Biochemist: What is the target here, and which part of it does the nanobody face?

Structural biologist: It is an ester cyclase from the bacterium Desulforhopalus sp. IMCC35007, possibly just one domain of it. The site centers on a strand running from Ser18 to Gln27, which mixes greasy residues such as Ile19, Ile22 and Phe24 with charged Asp21 and Lys23. Beside it lie Trp34, Arg36, Phe38 and Phe66 on other strands, and a helix bearing Lys4, Leu10 and Arg11. Structures and binding effects alike come from a prediction model, and real binding may differ.

Biochemist: These are the chains, each numbered straight through from its first residue, not by an antibody scheme.

Target: MLCKKFAVQLRTAIPNISIVDIKFLTQDVNTIVWQRAFKGRHEGEMQGIPPSGKKVRWVDLVVTRFENGKIAEEWVVSGLMGELLLKVSRS
Starting nanobody: QVQLQESGGGLVQTGGSLRLSCKASGRTISDLDMAWSRQAPGKQREFVASISGSKGSTYYSGSVKGRFTVSRDNAKETVYLQMNDLKPEDSAVYYCAALEINPDPPSFDPELYWGRGTQVTVSS

Computed backbone of the complex, before any changes:
Amino acid sequence: MLCKKFAVQLRTAIPNISIVDIKFLTQDVNTIVWQRAFKGRHEGEMQGIPPSGKKVRWVDLVVTRFENGKIAEEWVVSGLMGELLLKVSRS
Amino acid sequence: QVQLQESGGGLVQTGGSLRLSCKASGRTISDLDMAWSRQAPGKQREFVASISGSKGSTYYSGSVKGRFTVSRDNAKETVYLQMNDLKPEDSAVYYCAALEINPDPPSFDPELYWGRGTQVTVSS
């Protein structure tokens, strides 16, 4: 789930966030299942996790359902929080 | 805005081969993640194969793996589906799809584009 507040928080915490890879896994007429791989540097607090200063990489599994050409629902299983916790614990 | 145009469909005998093309305009296909799907009459549309824009990684449905190959030619802005050892159950309208991730922050919302489809008919 990405709303404007979450997206701003994410880019504040990882200002150089970028996409490294995208995979189409399956689709029907109005629903796609896809993966997105991100990278960046963990420079700000994110949902209670203090910045580690380290490079981070993670993958999201996403289901996006469209209606009339617009996103109607989105379901996200994200590797972000696990990656952030791991990097903070190794300092 | 991405426009997709499929071509290369037709009638072919069981065991035959056919190559579909999907020409993209409006964006460079190296920036797009491309996929093929198909729909037979009275059935739901199903995934066939995909190729990522960045790494060229491919993925295939179980029903076509080993018989179909997806590839692309960035200079021609075209994605191909090579279909070998065709069977009557492969008869369908084949659609090209493109997934574009909005590079403009703060959103990574996807945009999904479909072509109009091309008919493949495999005779016994």
């Amino acid at each position: 789930m990405l709303c404007k507040k979450f997206a701003v928080q994410l880019r504040t915490a990882i200002p150089n966030i970028s996409i490294v890879d995208i995979k189409f896994l399956t689709q029907d007429v109005n629903t796609i299942v896809w993966q997105r791989a991100f990278k960046g540097r963990h420079e700000g607090e994110m949902q209670g996790i203090p910045p580690s200063g380290k490079k981070v990489r993670w993958v999201d599994l996403v289901v996006t359902r469209f209606e009339n050409g617009k996103i109607a629902e989105e379901w996200v299983v994200s590797g972000l929080m696990g990656e952030l916790l791991l990097k903070v614990s190794r300092s | 805005q991405v426009q997709l145009q499929e071509s290369g469909g037709g009638l072919v005998q069981t065991g035959g081969s056919l190559r579909l093309s999907c020409k993209a305009s409006g964006r460079t296909i190296s920036d797009l993640d491309m996929a093929w799907s198909r729909q037979a009459p009275g059935k739901q549309r199903e995934f066939v194969a995909s190729i990522s824009g960045s790494k060229g990684s491919t993925y295939y449905s179980g029903s076509v793996k080993g018989r179909f190959t997806v590839s692309r030619d960035n200079a021609k802005e075209t994605v191909y589906l090579q279909m070998n050892d065709l069977k009557p159950e492969d008869s369908a309208v084949y659609y090209c799809a493109a997934l574009e991730i909005n590079p403009d922050p703060p959103s990574f919302d996807p945009e999904l584009y479909w072509g109009r489809g091309t008919q493949v008919t495999v005779s016994s």

Biochemist: The starting nanobody is the current lead. The first candidate has two mutations in CDR3, the third binding loop: leucine in place of Ile101 and aspartate in place of Pro106. What do the old residues touch, and would the pair be a gain or a loss for binding to the target?

Structural biologist: The model can't place the starting nanobody reliably, so the old contacts are unknown. As for the pair, a loss is predicted, and the lead stays as it is. The candidate has no trustworthy pose either, so the contacts can't explain the result.

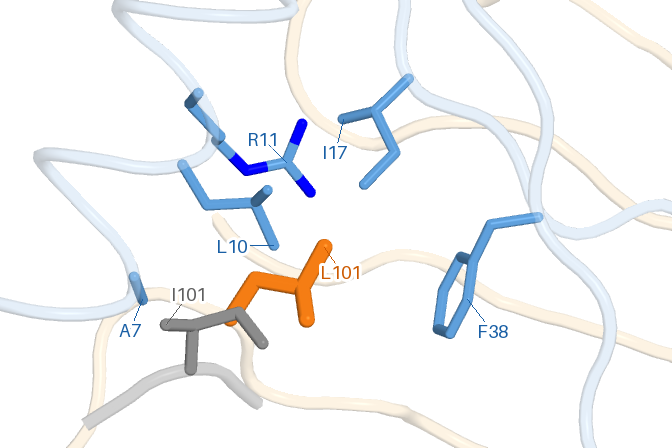
Leucine in place of the binder's Ile101, with the old side chain gray, the new one orange and target residues Ala7, Leu10, Arg11, Ile17 and Phe38 blue; the old binder is laid onto the new pose. In every panel, a dashed line is a polar contact in that particular model; the text counts only contacts that most of the models share.

Biochemist: The next candidate has alanine in place of Asp33 in CDR1, plus leucine in place of Pro103 and aspartate in place of Pro106 in CDR3. The old contacts are still unknown. Statement: this trio would impair recognition of the target. True?

Structural biologist: Not true; recognition is predicted to improve by a large margin, and the trio becomes the current lead. There is now a pose to read. Ala33 packs against the target's Ile22 and Lys23, Leu103 against Ile19, and Asp106 against Lys4. Greasy contact and an acid beside a lysine both make sense, but the three mutations arrive together, so none can claim the credit.

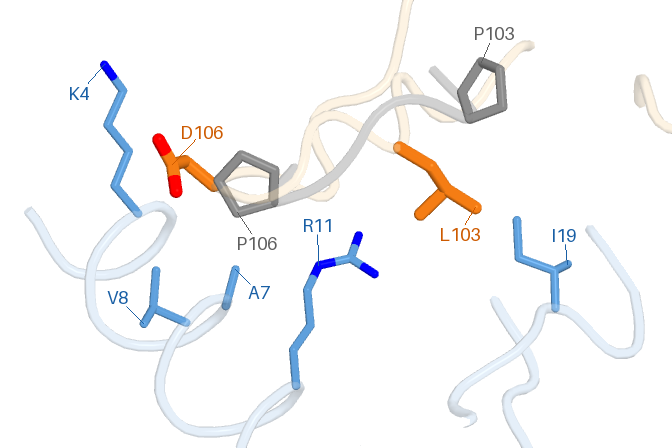
Aspartate in place of Pro106 and leucine in place of Pro103 on the binder, near target residues Lys4, Ala7, Val8, Arg11 and Ile19.

Biochemist: Now tyrosine in place of Ser54 in CDR2, glutamine in place of Asp106, and isoleucine in place of Pro110 in CDR3. In the lead, Ser54 makes a backbone hydrogen bond to the target's Asp21, Asp106 sits against Lys4, and Pro110 packs on Trp34, Thr64 and Ile71. In which direction do these mutations push binding?

Structural biologist: Downward, by prediction, so the lead is unchanged. Tyr54 spreads over Ile19 to Ile22 and keeps the backbone bond, and Ile110 adds Phe66 to its contacts. Gln106, however, has only loose contacts around Lys4, and Gly53 loses its backbone hydrogen bond to Asp21. Losing the negative charge near Lys4 may contribute, though the trio can't be untangled.

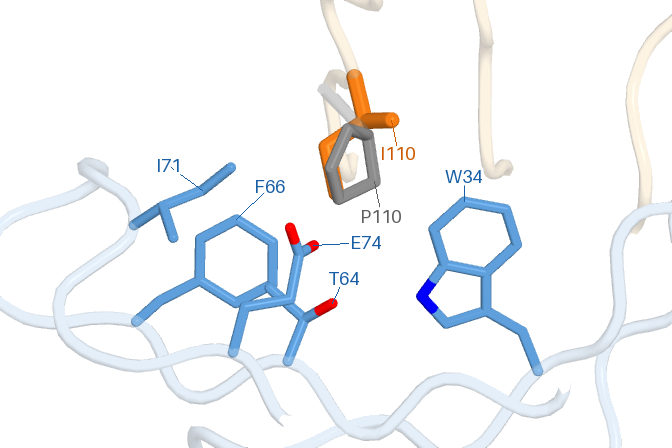
Isoleucine in place of the binder's Pro110, near target residues Trp34, Thr64, Phe66, Ile71 and Glu74.

Biochemist: A single mutation next: serine in place of Leu112, late in CDR3. Leu112 packs on the target's Phe24 and Phe66. What is the expected binding outcome?

Structural biologist: Probably much diminished binding, so the lead keeps its leucine. Ser112 only grazes Phe66, and the binder's Phe47 also loses its packing on Phe24. A small polar side chain is likely a poor partner for two aromatic rings.

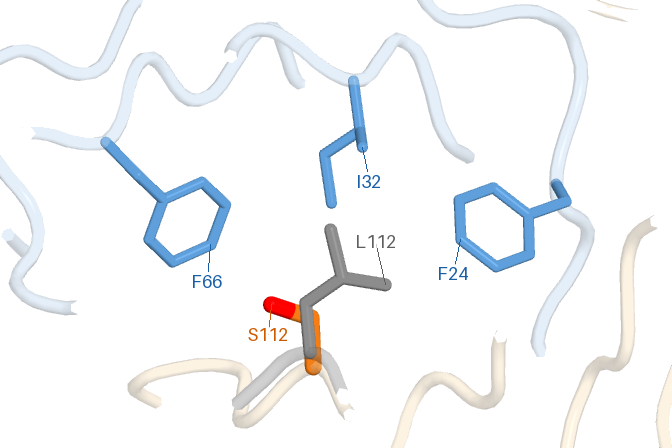
Serine in place of the binder's Leu112, near target residues Phe24, Ile32 and Phe66.

Biochemist: Serine in place of Gly53 in CDR2. The glycine's backbone already hydrogen-bonds to Asp21 and to the backbone of Ile22. Would serine be a gain or a loss for binding to the target?

Structural biologist: A gain, the model predicts, and Ser53 joins the lead. The backbone bonds remain, while the new side chain hydrogen-bonds to Asp21 and to the backbone of Ile22, and packs on Ile22. The likely reason is simply that serine brings a small polar group where glycine has none.

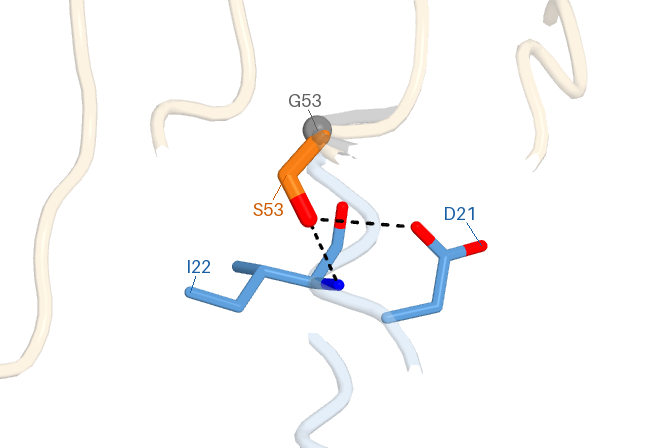
Serine in place of the binder's Gly53, near target residues Asp21 and Ile22.

Biochemist: From that lead, leucine in place of Ile101 and glycine in place of Asp104, both in CDR3. Ile101 packs on Ile19, Ile22, Trp34, Arg36 and Phe38 of the target; Asp104 makes only slight contact with Arg11. Statement: the pair would impair recognition of the target. True?

Structural biologist: Not true; recognition is predicted to improve, and both mutations are carried forward. Leu101 keeps every contact except Ile22, and the backbone of Gly104 hydrogen-bonds to Arg11. Elsewhere, the binder's Asp109 no longer sits close to the like-charged Glu74, which may ease some repulsion. Which mutation matters more is not resolved.

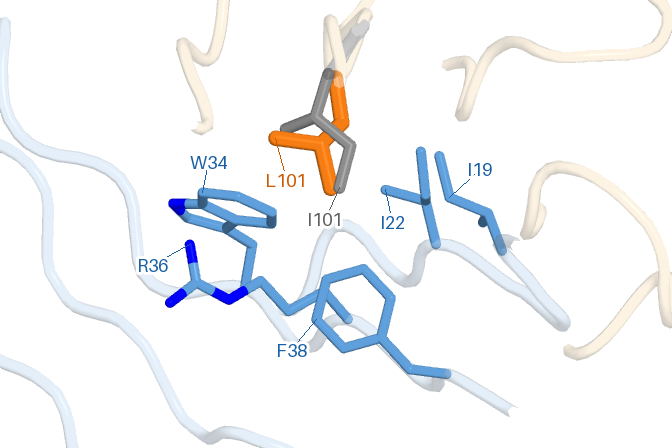
Leucine in place of the binder's Ile101, near target residues Ile19, Ile22, Trp34, Arg36 and Phe38.

Biochemist: Two CDR2 mutations now: alanine in place of Ser54 and leucine in place of Lys55. Both old residues make backbone hydrogen bonds to Asp21 and pack on it. Ser54's side chain also hydrogen-bonds to the backbone of Val20, and Lys55 sits near the like-charged Arg57. In which direction does the pair push binding?

Structural biologist: Nowhere, by prediction; it stays put, and the lead is kept. Both backbone bonds to Asp21 survive, which may be why so little changes. The serine's side-chain bond is gone, and so is the lysine's closeness to Arg57.

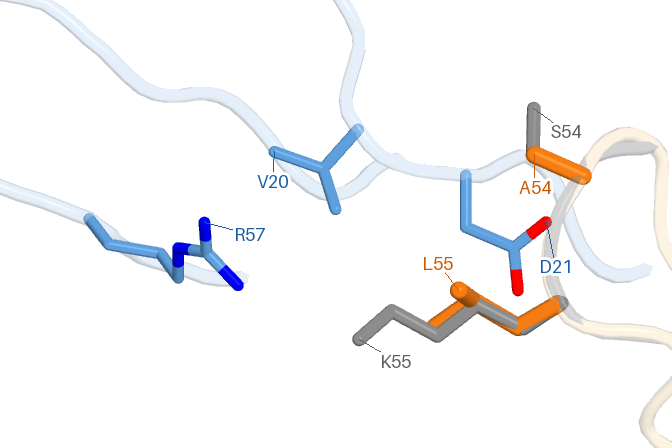
Leucine in place of Lys55 and alanine in place of Ser54 on the binder, near target residues Val20, Asp21 and Arg57.

Biochemist: The next candidate has leucine in place of Lys55, threonine in place of Ser57 in CDR2, and alanine in place of Glu111 in CDR3. Lys55 is as just described, Ser57 lightly touches Asp21 and Lys23, and Glu111 has no steady contact with the target. What is the expected binding outcome?

Structural biologist: Probably unchanged binding, so the lead stands. Leu55 retains the backbone bond and packing on Asp21, Thr57 packs on Lys23, and Ala111 still touches nothing steadily. These are small adjustments at the margin of the contact.

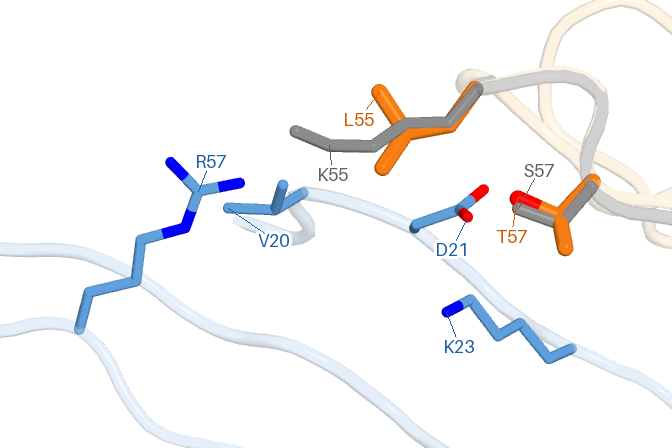
Leucine in place of Lys55 and threonine in place of Ser57 on the binder, near target residues Val20, Asp21, Lys23 and Arg57.

Biochemist: Glutamine in place of Ser52, also in CDR2. The serine hydrogen-bonds to Asp21 and packs on Lys23. Would glutamine be a gain or a loss for binding to the target?

Structural biologist: A loss, and a large one in the prediction, so Ser52 stays. Gln52 keeps the hydrogen bond and the Lys23 contact, and even packs on Asp21. The damage shows around it: Phe47 loses Phe24, Ser53 loses its packing on Ile22, and Lys55 loses its backbone bond to Asp21. The longer side chain probably disturbs its neighbors.

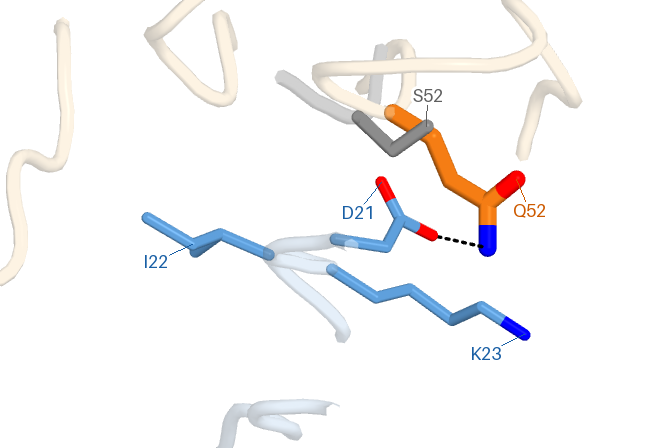
Glutamine in place of the binder's Ser52, near target residues Asp21, Ile22 and Lys23.

Biochemist: Leucine in place of Lys55 with threonine in place of Ser57, this time leaving Glu111 alone. The old contacts are the same: Lys55 on Asp21 and near Arg57, Ser57 lightly on Asp21 and Lys23. Statement: the pair would impair recognition of the target. True?

Structural biologist: Not true; recognition is predicted to stay steady, and the lead is unchanged. Leu55 holds on to Asp21 and Thr57 packs on Lys23, so the main contacts here persist.

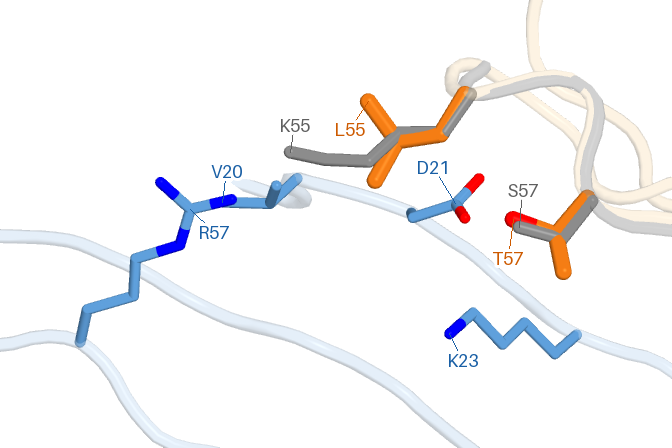
Leucine in place of Lys55 and threonine in place of Ser57 on the binder, near target residues Val20, Asp21, Lys23 and Arg57.

Biochemist: Tyrosine in place of Ala35 at the end of CDR1, and valine in place of Phe108 in CDR3. Ala35 packs on Phe24; Phe108 packs on Leu10 and Ile17. In which direction does the pair push binding?

Structural biologist: Nowhere, according to the model, so neither is adopted. Tyr35 still packs on Phe24, while Val108 moves its contact to Ala7 and Arg36. The binder's Leu99 loses Phe24, but Leu103 gains Ile17 and Leu112 gains Ile32. Gains and losses may offset each other, and either mutation could be masking the other.

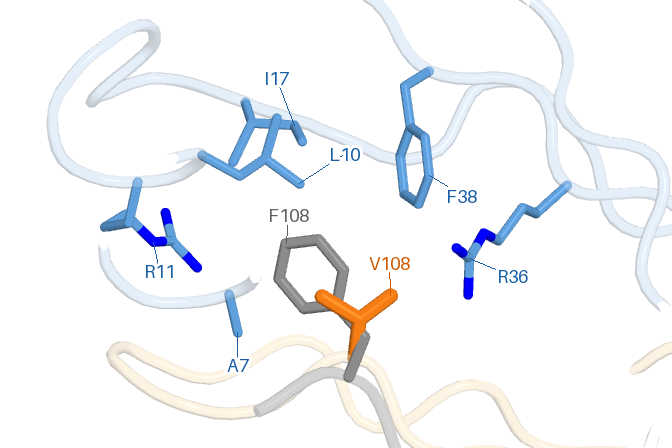
Valine in place of the binder's Phe108, near target residues Ala7, Leu10, Arg11, Ile17, Arg36 and Phe38.

Biochemist: Phenylalanine in place of Ile29 in CDR1, with leucine in place of Lys55. Ile29 has no steady contact with the target; Lys55 has its usual hold on Asp21. What is the expected binding outcome?

Structural biologist: Probably unchanged binding, and the lead remains. Phe29 finds no steady contact either, and Leu55 keeps its place on Asp21. Ser53 loses its packing on Ile22, apparently at little cost.

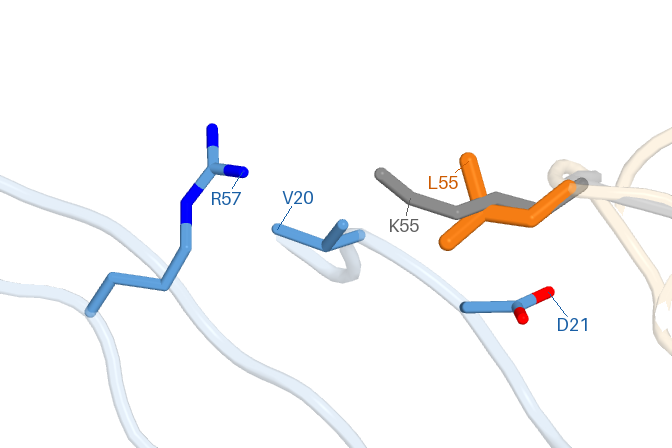
Leucine in place of the binder's Lys55, near target residues Val20, Asp21 and Arg57.

Biochemist: Three mutations: asparagine in place of Asp31 in CDR1, arginine in place of Ser50 in CDR2, and serine in place of Leu103 in CDR3. Asp31 barely reaches Ile22. Ser50 packs on Phe24 and hydrogen-bonds to its backbone. Leu103 packs on Ile19 and Phe38, with a backbone hydrogen bond to Arg11. Would the trio be a gain or a loss for binding to the target?

Structural biologist: A loss, by prediction, so all three old residues stay. Arg50 keeps its Phe24 contacts but comes close to Lys23, another positive charge. Ser103 is left with faint contact to Arg11 and Ile19, and Asn31 has none that lasts. Like charges and a lost greasy side chain are both plausible causes, but they can't be separated.

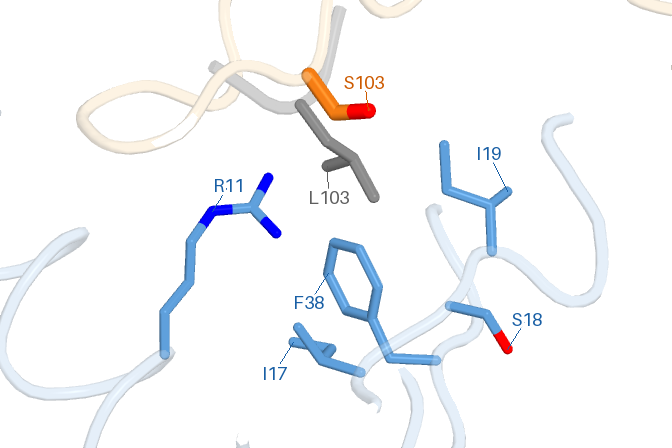
Serine in place of the binder's Leu103, near target residues Arg11, Ile17, Ser18, Ile19 and Phe38.

Biochemist: Tryptophan in place of Ser52, tyrosine in place of Gly104, and glutamate in place of Phe108. Ser52 bonds to Asp21 and packs on Lys23, Gly104 has its backbone bond to Arg11, and Phe108 packs on Leu10 and Ile17. Statement: this trio would impair recognition of the target. True?

Structural biologist: True, recognition is predicted to be impaired, and severely; the lead is kept. The whole pose shifts. Trp52 packs on Ile19, Asp21 and Ile22 but gives up the hydrogen bond, Tyr104 packs on Arg11 without the backbone bond, and Glu108 has no steady contact. Bulk at 52 and charge at 108 may both hurt, though their shares are unknown.

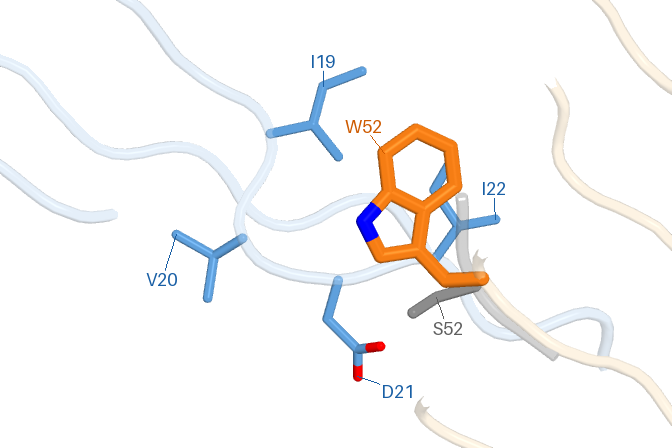
Tryptophan in place of the binder's Ser52, near target residues Ile19, Val20, Asp21 and Ile22, with the old binder laid onto the new pose.

Biochemist: Threonine in place of Ser57, alone. The serine only brushes Asp21 and Lys23. In which direction does it push binding?

Structural biologist: Nowhere, in the prediction; it stays put, as does the lead. Thr57 packs on Lys23, but one extra methyl group is probably too small a change to matter.

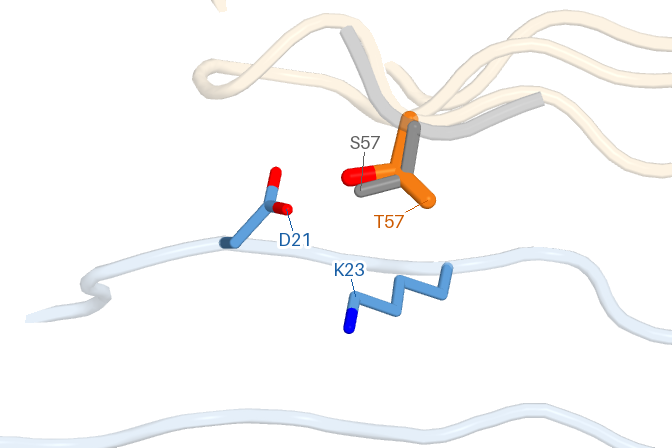
Threonine in place of the binder's Ser57, near target residues Asp21 and Lys23.

Biochemist: Leucine in place of Lys55, also alone. The lysine packs on Asp21, bonds to it through its backbone, and sits near Arg57. What is the expected binding outcome?

Structural biologist: Probably unchanged binding, so Lys55 remains in the lead. Leu55 keeps the packing and the backbone bond. Losing a positive charge removes repulsion from Arg57 but also attraction to Asp21, and the two may roughly cancel.

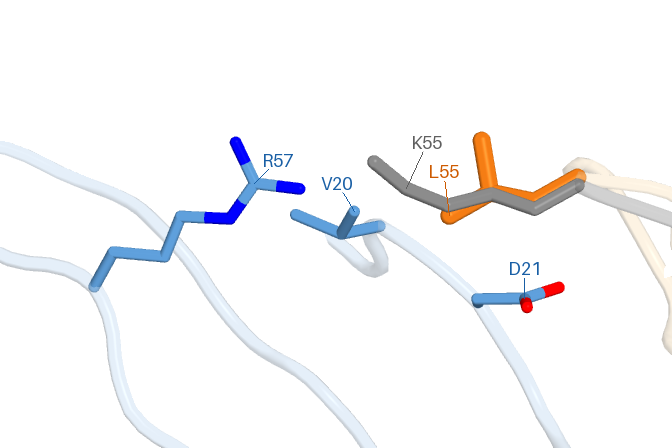
Leucine in place of the binder's Lys55, near target residues Val20, Asp21 and Arg57.

Biochemist: Alanine in place of Ser54, by itself. The serine's side chain bonds to the backbone of Val20, and its own backbone bonds to Asp21. Would alanine be a gain or a loss for binding to the target?

Structural biologist: Neither one, the model suggests, and the lead is unchanged. Ala54 loses the bond to Val20 but keeps the backbone bond and the packing on Asp21, which seem to be enough.

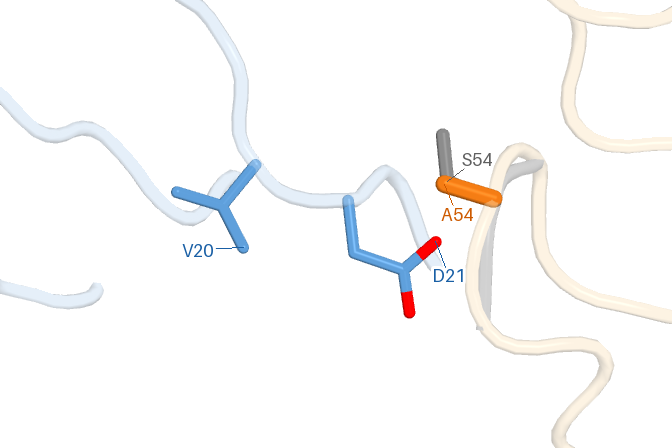
Alanine in place of the binder's Ser54, near target residues Val20 and Asp21.

Biochemist: Serine in place of Thr28 in CDR1, where the threonine has no steady contact with the target. Statement: the mutation would impair recognition of the target. True?

Structural biologist: Not true; recognition is predicted to stay steady, and the lead keeps Thr28. Ser28 makes no steady contact either, so a similar small polar residue has little to alter.

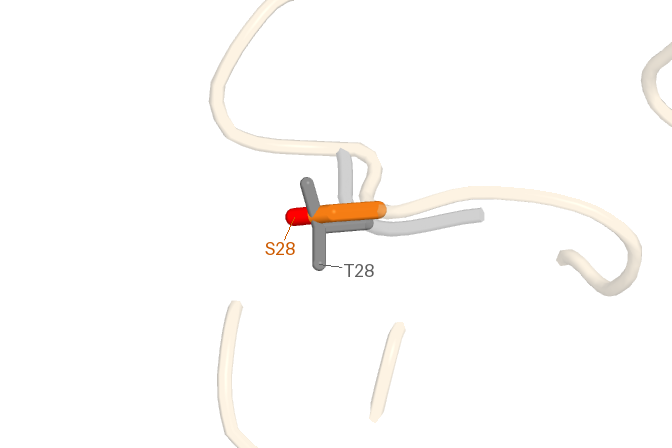
Serine in place of the binder's Thr28, with no target residue close enough to be drawn.

Biochemist: Which design is the overall best, then?

Structural biologist: The lead that has stood since leucine and glycine came in at 101 and 104. It carries Ala33, Ser53, Leu101, Leu103, Gly104 and Asp106, and it is predicted to bind far better than the starting nanobody, with a confidently modelled interface.

Final nanobody: QVQLQESGGGLVQTGGSLRLSCKASGRTISDLAMAWSRQAPGKQREFVASISSSKGSTYYSGSVKGRFTVSRDNAKETVYLQMNDLKPEDSAVYYCAALELNLGPDSFDPELYWGRGTQVTVSS

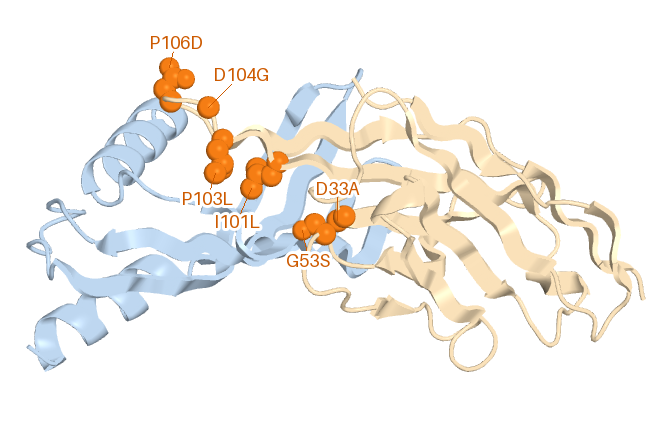
The whole final complex, with the target pale blue, the binder pale orange, and the side chains that differ from the start shown as orange spheres.

Biochemist: So what does this target want from a binder?

Structural biologist: The predictions favor a greasy CDR3 set against the target's hydrophobic strands. Leu112 is the clearest case, since serine alone there is costly. Leu101 and Leu103 fit the same picture, though their evidence comes from combinations. Position 108 seems to accept phenylalanine or valine, while glutamate appears only in a failing trio.

Biochemist: And CDR2?

Structural biologist: It should follow the strand around Asp21 and Ile22 with small polar residues. Ser53 helps on its own. Position 52 should stay small, because glutamine alone costs a lot and tryptophan features in another heavy loss. Positions 54, 55 and 57 are forgiving: alanine, leucine and threonine there change little, so backbone bonds to Asp21 may matter more than the side chains at 54 and 55.

Biochemist: What about charge?

Structural biologist: An acid at 106 suits Lys4, and glycine at 104 lets the backbone reach Arg11, but both are supported only by grouped mutations. It also looks wise to avoid a positive charge at 50, near Lys23, with the same reservation. Effort at 28 or 29 promises little, since neither position touches the target steadily.